How does a small helical protein hold on to a surface where oily side chains lie among polar and charged ones? It has to cover the oily patches without stranding a polar group away from water. Here the surface belongs to an anti-sigma factor from an unclassified Gallionellaceae bacterium, possibly just one domain of it, and the binder is a 63-residue minibinder. None of these binders has been made or tested; all structures and binding effects are predictions.

Target sequence: MPGRRPTRRGENQLIRIENDRLLISGPLTLETIGEIAATPLCAEQPVRVIDLGEVEKVDSAAVALLLHWLRQVAQKECKLTFANVPKELHSLAALYDVADILALSANEKA

Starting binder: SDIARVLAELSEDQAELFDRLKRKIEREAAEEGDGGAEERRRLVRKAKEEVLEMFERLIARAA

In silico complex, binder last:
Amino acid sequence: MPGRRPTRRGENQLIRIENDRLLISGPLTLETIGEIAATPLCAEQPVRVIDLGEVEKVDSAAVALLLHWLRQVAQKECKLTFANVPKELHSLAALYDVADILALSANEKA
Amino acid sequence: SDIARVLAELSEDQAELFDRLKRKIEREAAEEGDGGAEERRRLVRKAKEEVLEMFERLIARAA
């Protein structure tokens, strides 16, 4: 298995920013979380939406990341919404009893 | 590095997440016995240890 290198892996972006929307692709897991978490959300162009629609795999580190981001934006009076949350991530957040804190509405499909 | 610092914060957040889950399991077991509460607590403790160990390794590599 080829080793992961930051420059080589840039071909398949884990993160894209389009205006106030941060789009995450591929795995959102313990192995990828550090690079993704280092992205500033409250710079001069604040991110308002985290779009998880192209996330392919999650583990419990993903839930920790969402909590981290909410704390970060709350400290700076910014707002953050999570969009297109994968079922697996919603299930993990519900398992940890933090779906309401993350505003991951239970009215997301199934 | 900046990545190492962020990973340390995430590790602390993850530990709190596991503690919340443990408290939820304890609360539910006290009310009705959600069957297997001791097994669920054991699984949560094992998961917490494994995840925090992985964070430690990632932090060391990023430092």

The binder's first helix runs along a mostly helical site, from the target's G34 and A37 to its L95, Y96 and loop residue D97. The second helix rests on the target's L30. Each design alters the running best, initially the starting binder, and replacements always refer to binder residues.

## Positions 6, 20 and 55

Would V6W, R20Y and F55V together be expected to weaken binding? Yes, weaker binding is predicted, and the starting binder stays. There, V6 touches target A37, F55 touches target L30, and R20 lies against target V98 while hydrogen-bonding to the backbone of D97. The variant has no reliable pose, so its contacts are unknown, and no single replacement can be blamed.

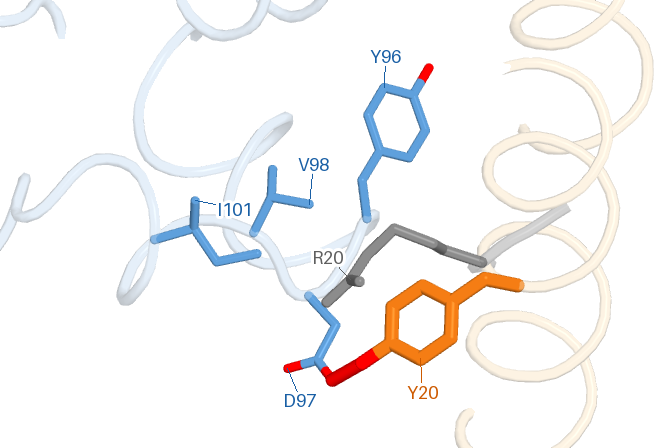
R20Y near target Y96, D97, V98 and I101, with the old side chain gray, the new one orange and target residues blue. Each close-up shows one of several predicted models, with close polar atoms joined by dashes; some don't hold up in repeat predictions, and the text doesn't count them.

## Position 54

Is M54R tolerated without loss of predicted affinity? Yes, and predicted affinity even improves greatly, making this the running best. On the second helix, methionine only packs against target L30. Arginine keeps that contact and adds a salt bridge to target E31. It probably suits this spot because its hydrocarbon stem can cover the leucine while its positive tip meets the glutamate.

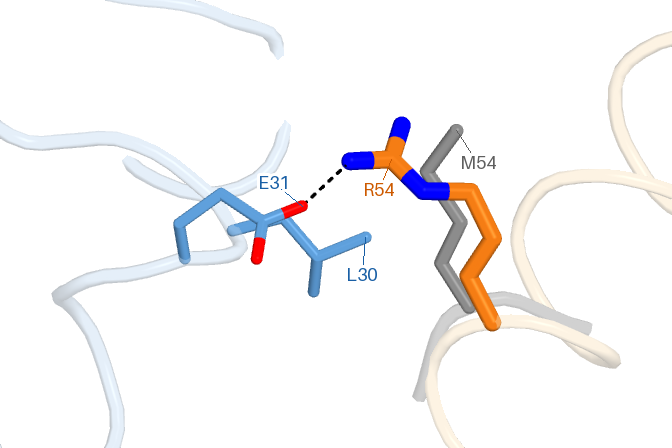
M54R beside target L30 and E31.

## Positions 12, 17 and 49

Are E12A, L17I and E49A expected to make the binder stickier? No, it is predicted to be far less sticky, with no dependable pose, and all three are dropped. Neither glutamate has a steady target contact, whereas L17 nestles among target V63, A64, L67, Y96 and V98. Isoleucine branches nearer the backbone and may fit there poorly, though its effect is not isolated.

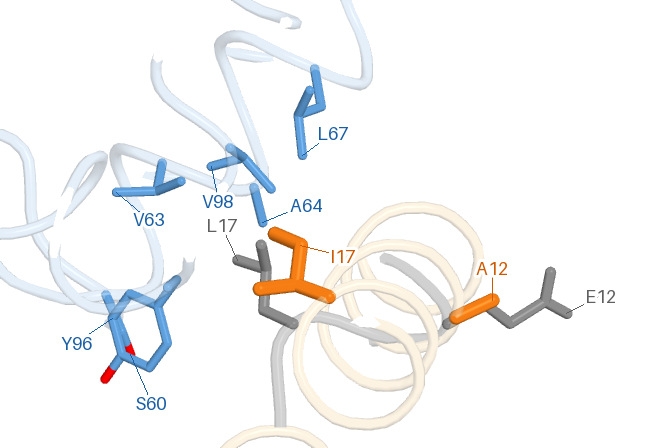
L17I and E12A, with target S60, V63, A64, L67, Y96 and V98.

## Positions 3, 24 and 54

Should a design with I3V, K24Q and R54K be expected to bind less well than the running best? Yes, it is predicted to bind far less well, so none of the three is kept. Beforehand, I3 touches target G34, K24 hydrogen-bonds to the backbone of target L95, and R54 pairs with target E31. Each replacement looks conservative, yet the combination cannot be placed with confidence, leaving the cause open.

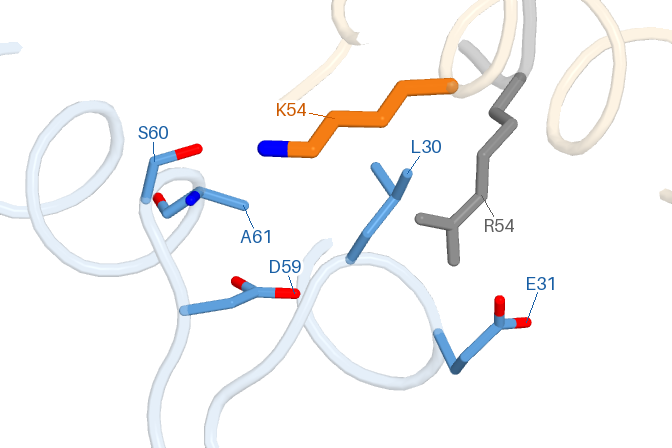
R54K overlaid on the earlier pose, near target L30, E31, S60 and A61.

## Positions 13, 21 and 54

Can the binder take D13N, L21I and R54L without losing computed affinity? No, the predicted loss is large, and the running best stands. Neutral replacements cannot form the salt bridges from D13 to target R71 or from R54 to target E31, and isoleucine reshapes the side chain resting on target L95 and Y96. With no trustworthy pose, these effects cannot be separated.

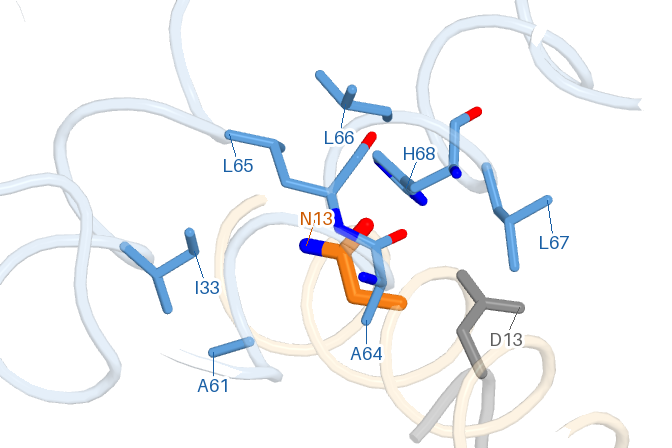
D13N overlaid on the earlier pose, near target A64, L67 and H68.

## Positions 6, 9 and 20

Is a binder carrying V6A, E9I and R20Q predicted to be any stickier? No, it is computed to be much less sticky and is set aside. The original side chains touch target A37, H68 and V98, respectively. Shortening those at 6 and 20 might uncover nonpolar surface, but the pose is too uncertain to tell.

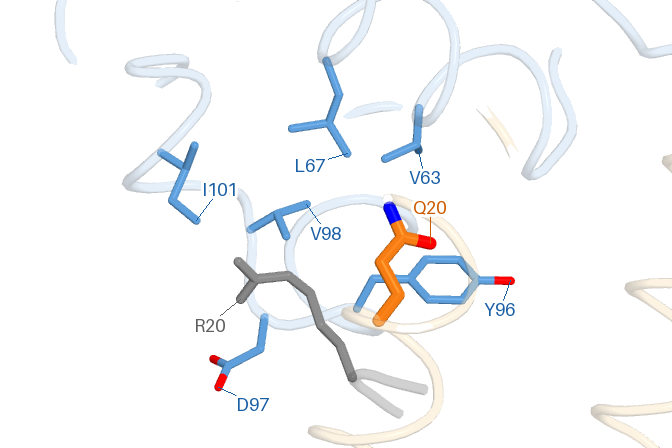
R20Q overlaid on the earlier pose, near target Y96, D97 and V98.

## Positions 14, 55 and 56

Is weaker binding expected from Q14H, F55Y and E56D? No, better binding is predicted, and all three enter the running best. H14 keeps glutamine's hydrogen bond and packing with target S60, and trades a backbone hydrogen bond to A61 for packing on A61 and A64. Y55 rests on target L30 as phenylalanine does, and position 56 still has no steady contact. A flat ring plausibly suits those small alanines, but the gain belongs to the group.

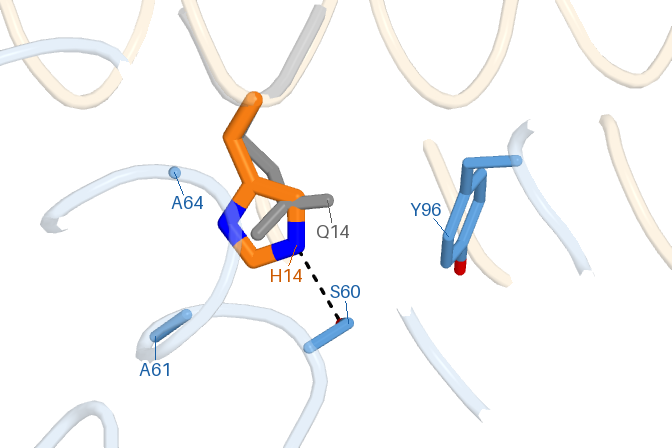
Q14H among target S60, A61, A64 and Y96.

## Position 14

Is H14S tolerated? Yes, with predicted affinity about unchanged, so the running best keeps H14. Serine scarcely reaches target S60, A61 and A64, and the hydrogen bond to S60 disappears. Histidine's contacts therefore seem dispensable, which cautions against crediting them for the previous gain.

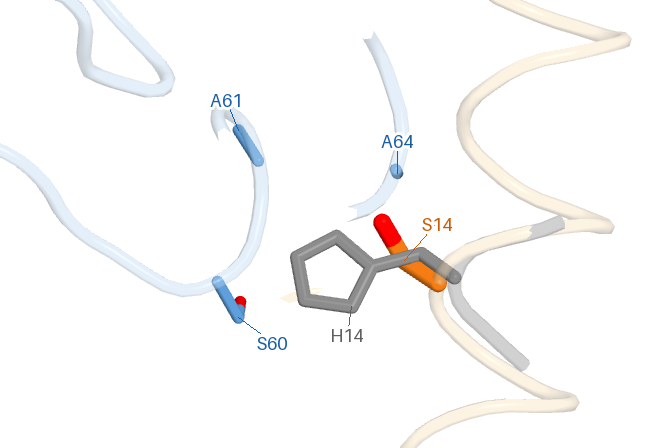
H14S beside target S60, A61 and A64.

## Position 10

Is L10H predicted to make the binder stickier? No, it is modelled as far less sticky, and leucine stays. L10 packs against target I33, L65 and H68. Histidine keeps I33 and L65, adds A64 and hydrogen-bonds to the backbone of L65, but loses H68. Binder E9 also leaves target H68, and binder L17 leaves target V98. A polar ring may be costly in this largely oily hollow.

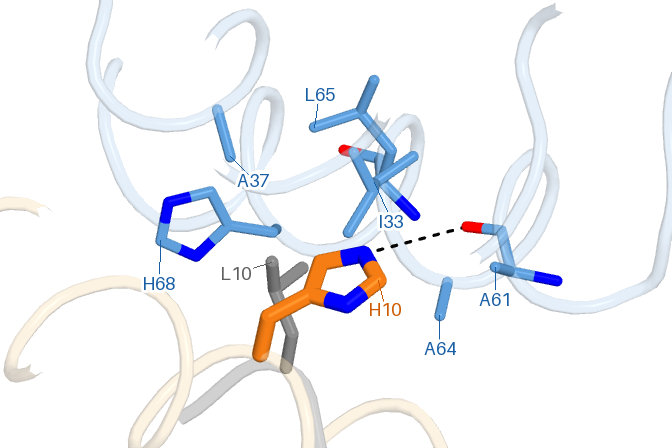
L10H among target I33, A64, L65 and H68.

## Position 10 again

Would L10F be expected to weaken binding? Yes, far weaker binding is expected, and it is discarded. Phenylalanine touches the same target residues as leucine, though binder E9 again loses target H68. The contacts alone hardly explain so large a drop. Since polar and nonpolar rings both fare badly, the hollow probably prefers leucine's shape.

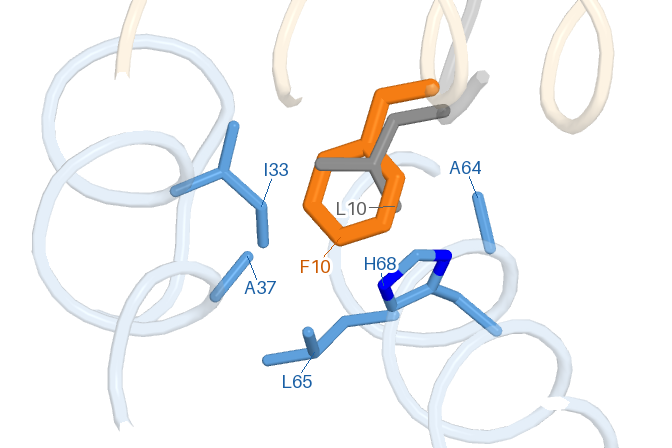
L10F among target I33, A64, L65 and H68.

## Position 20

Does computed affinity survive R20D? No, it is predicted to fall steeply, with no credible pose, and arginine remains. R20 lies against target V98 and donates a hydrogen bond to the backbone of D97. Aspartate is short, cannot donate that bond, and would bring negative charge near D97. The tyrosine and glutamine variants also fit a need for arginine, although they carry other replacements.

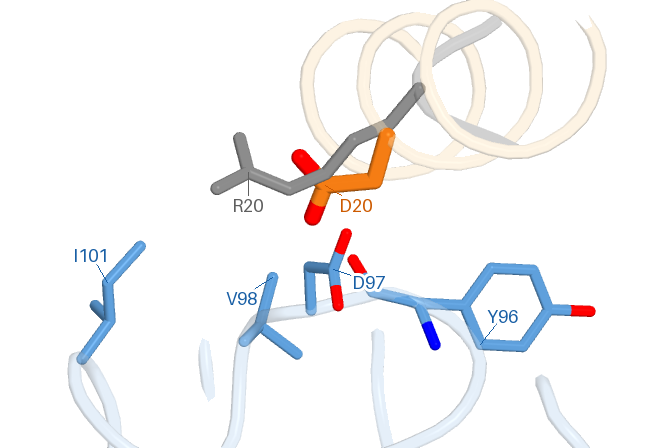
R20D overlaid on the earlier pose, near target Y96, D97 and V98.

## Positions 9, 13 and 55

Are E9A, D13N and Y55H expected to add stickiness? No, the binder is modelled as about equally sticky, and the running best is unchanged. A9 largely lets go of target H68, while H55 still touches target L30. N13 replaces the salt bridge to target R71 with a hydrogen bond, and also packs on target A64 and bonds to its backbone. Binder E16 now forms a salt bridge with R71, perhaps compensating.

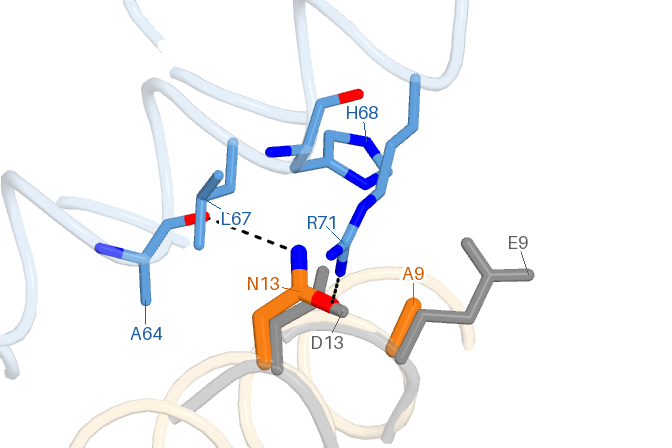
D13N and E9A near target A64, L67, H68 and R71.

## Positions 17, 18 and 55

Would a design with L17I, F18H and Y55A be expected to bind less well? Yes, weaker binding is predicted, so these replacements are not carried forward. I17 keeps target V63 and Y96 and gains S60, but loses A64, L67 and V98. A55 hardly reaches target L30. H18 packs on and hydrogen-bonds to target Y96, which phenylalanine only grazes, and binder D13 gains target A64 and H68. The lost nonpolar packing seems to outweigh these additions.

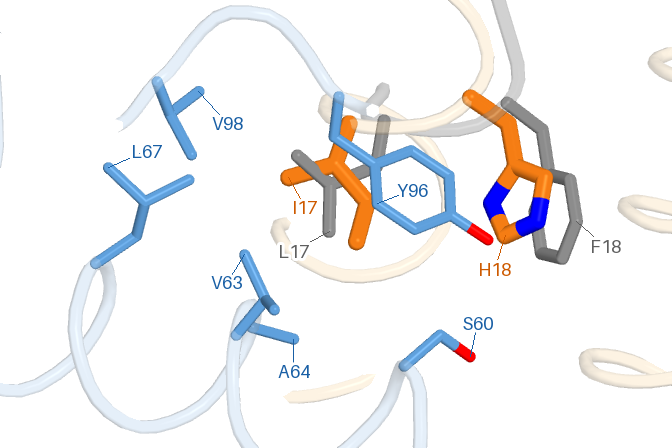
L17I and F18H near target V63, A64, L67, Y96 and V98.

## Positions 13, 46 and 50

Are D13G, K46R and E50R tolerated without loss of predicted affinity? Yes, and computed affinity even improves, so this becomes the running best. Glycine gives up the salt bridge to target R71, and second-helix positions 46 and 50 have no steady target contact before or after. The contacts do not explain the gain, but that salt bridge appears unnecessary here.

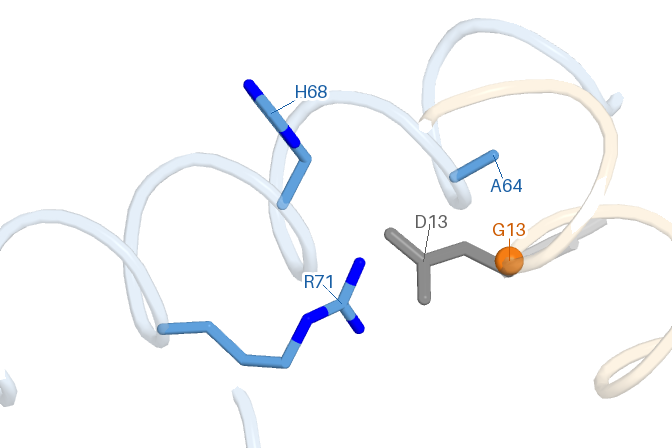
D13G near target A64, H68 and R71.

## Position 21

Is L21H expected to make this binder stickier? No, it is predicted to be far less sticky, and leucine is retained. L21 packs on target L95 and Y96, whereas histidine holds no steady contact. The binder shifts, and its K24 loses the hydrogen bond to the backbone of target L95. Leucine's nonpolar packing probably anchors this end of the helix.

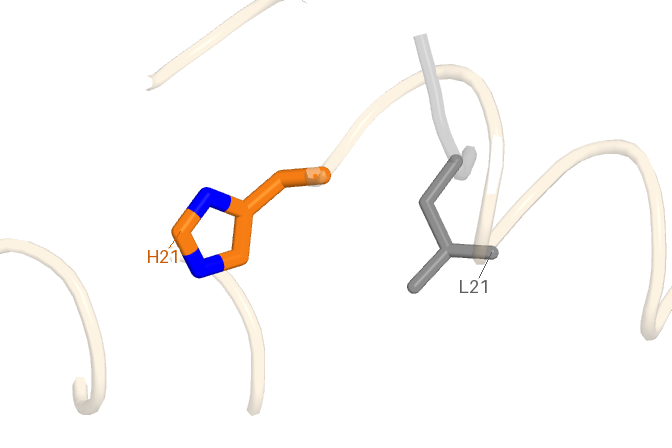
L21H, with the old binder overlaid on the new pose and no target residue near enough to draw.

## Positions 6, 42 and 58

Should V6R, R42A and L58M be expected to weaken binding? Yes, much weaker binding is expected, and the running best holds. V6 touches target A37, L58 touches target L30, and R42 has no steady target partner. A long, charged arginine may suit the alanine patch poorly, but with several replacements and no convincing pose, that is conjecture.

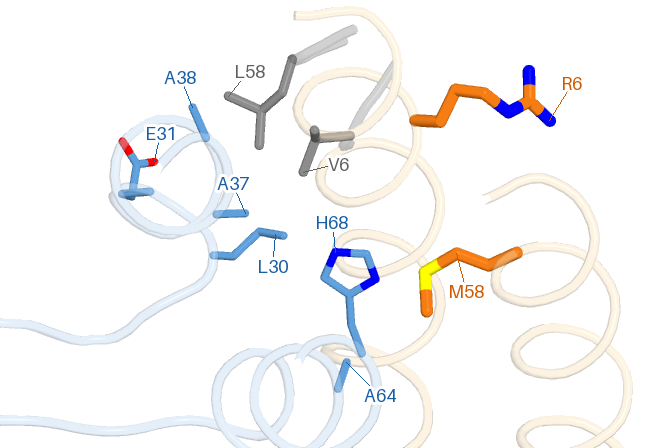
V6R and L58M, with target L30, E31, A37 and A38.

## Position 16

Is E16D tolerated? No, much of the predicted affinity is lost, along with any dependable pose, so glutamate stays. E16 only brushes target R71, and aspartate keeps the charge while being one carbon shorter. Reach toward R71 might matter once D13 is gone, but so faint a contact does not explain the loss.

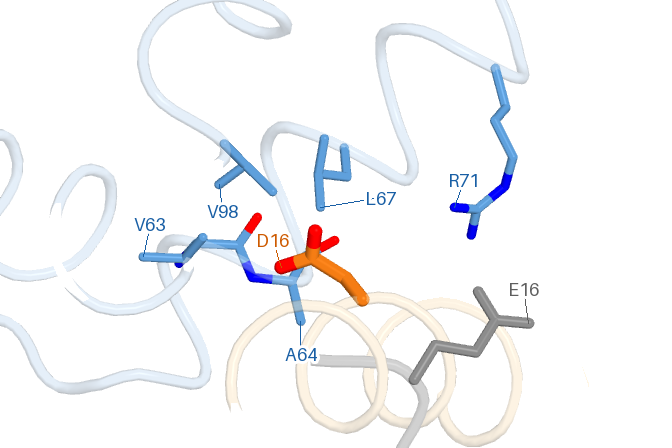
E16D overlaid on the earlier pose, near target L67 and R71.

## What the target asks of a binder

The overall best carries D13G, Q14H, K46R, E50R, M54R, F55Y and E56D. It is predicted to bind far better than the start, with a confidently modelled interface.

Final binder: SDIARVLAELSEGHAELFDRLKRKIEREAAEEGDGGAEERRRLVRRAKERVLERYDRLIARAA

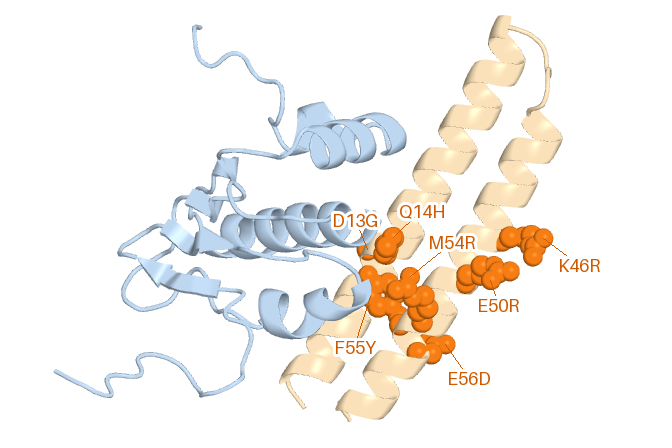
The final complex, with the target pale blue, the binder pale orange and side chains that differ from the start as orange spheres.

The predictions favor a row of leucines on the binder's first helix: L10 against target I33, L65 and H68, L21 against target L95 and Y96, and, on evidence from grouped replacements only, L17 in the patch around target V63 and V98. They also favor long, positive side chains that combine packing with a polar bond: R20 by target V98 and D97, and R54 by target L30 and E31, the clearest single gain.

Binder I3, V6, L7 and L58 add nonpolar contacts, and K24 and R27 add polar ones, though none is varied alone. Positions 13, 14 and 55 appear more forgiving. The predictions argue against rings at 10, histidine at 21, aspartate at 16 or 20, and trading snug nonpolar packing for an extra hydrogen bond.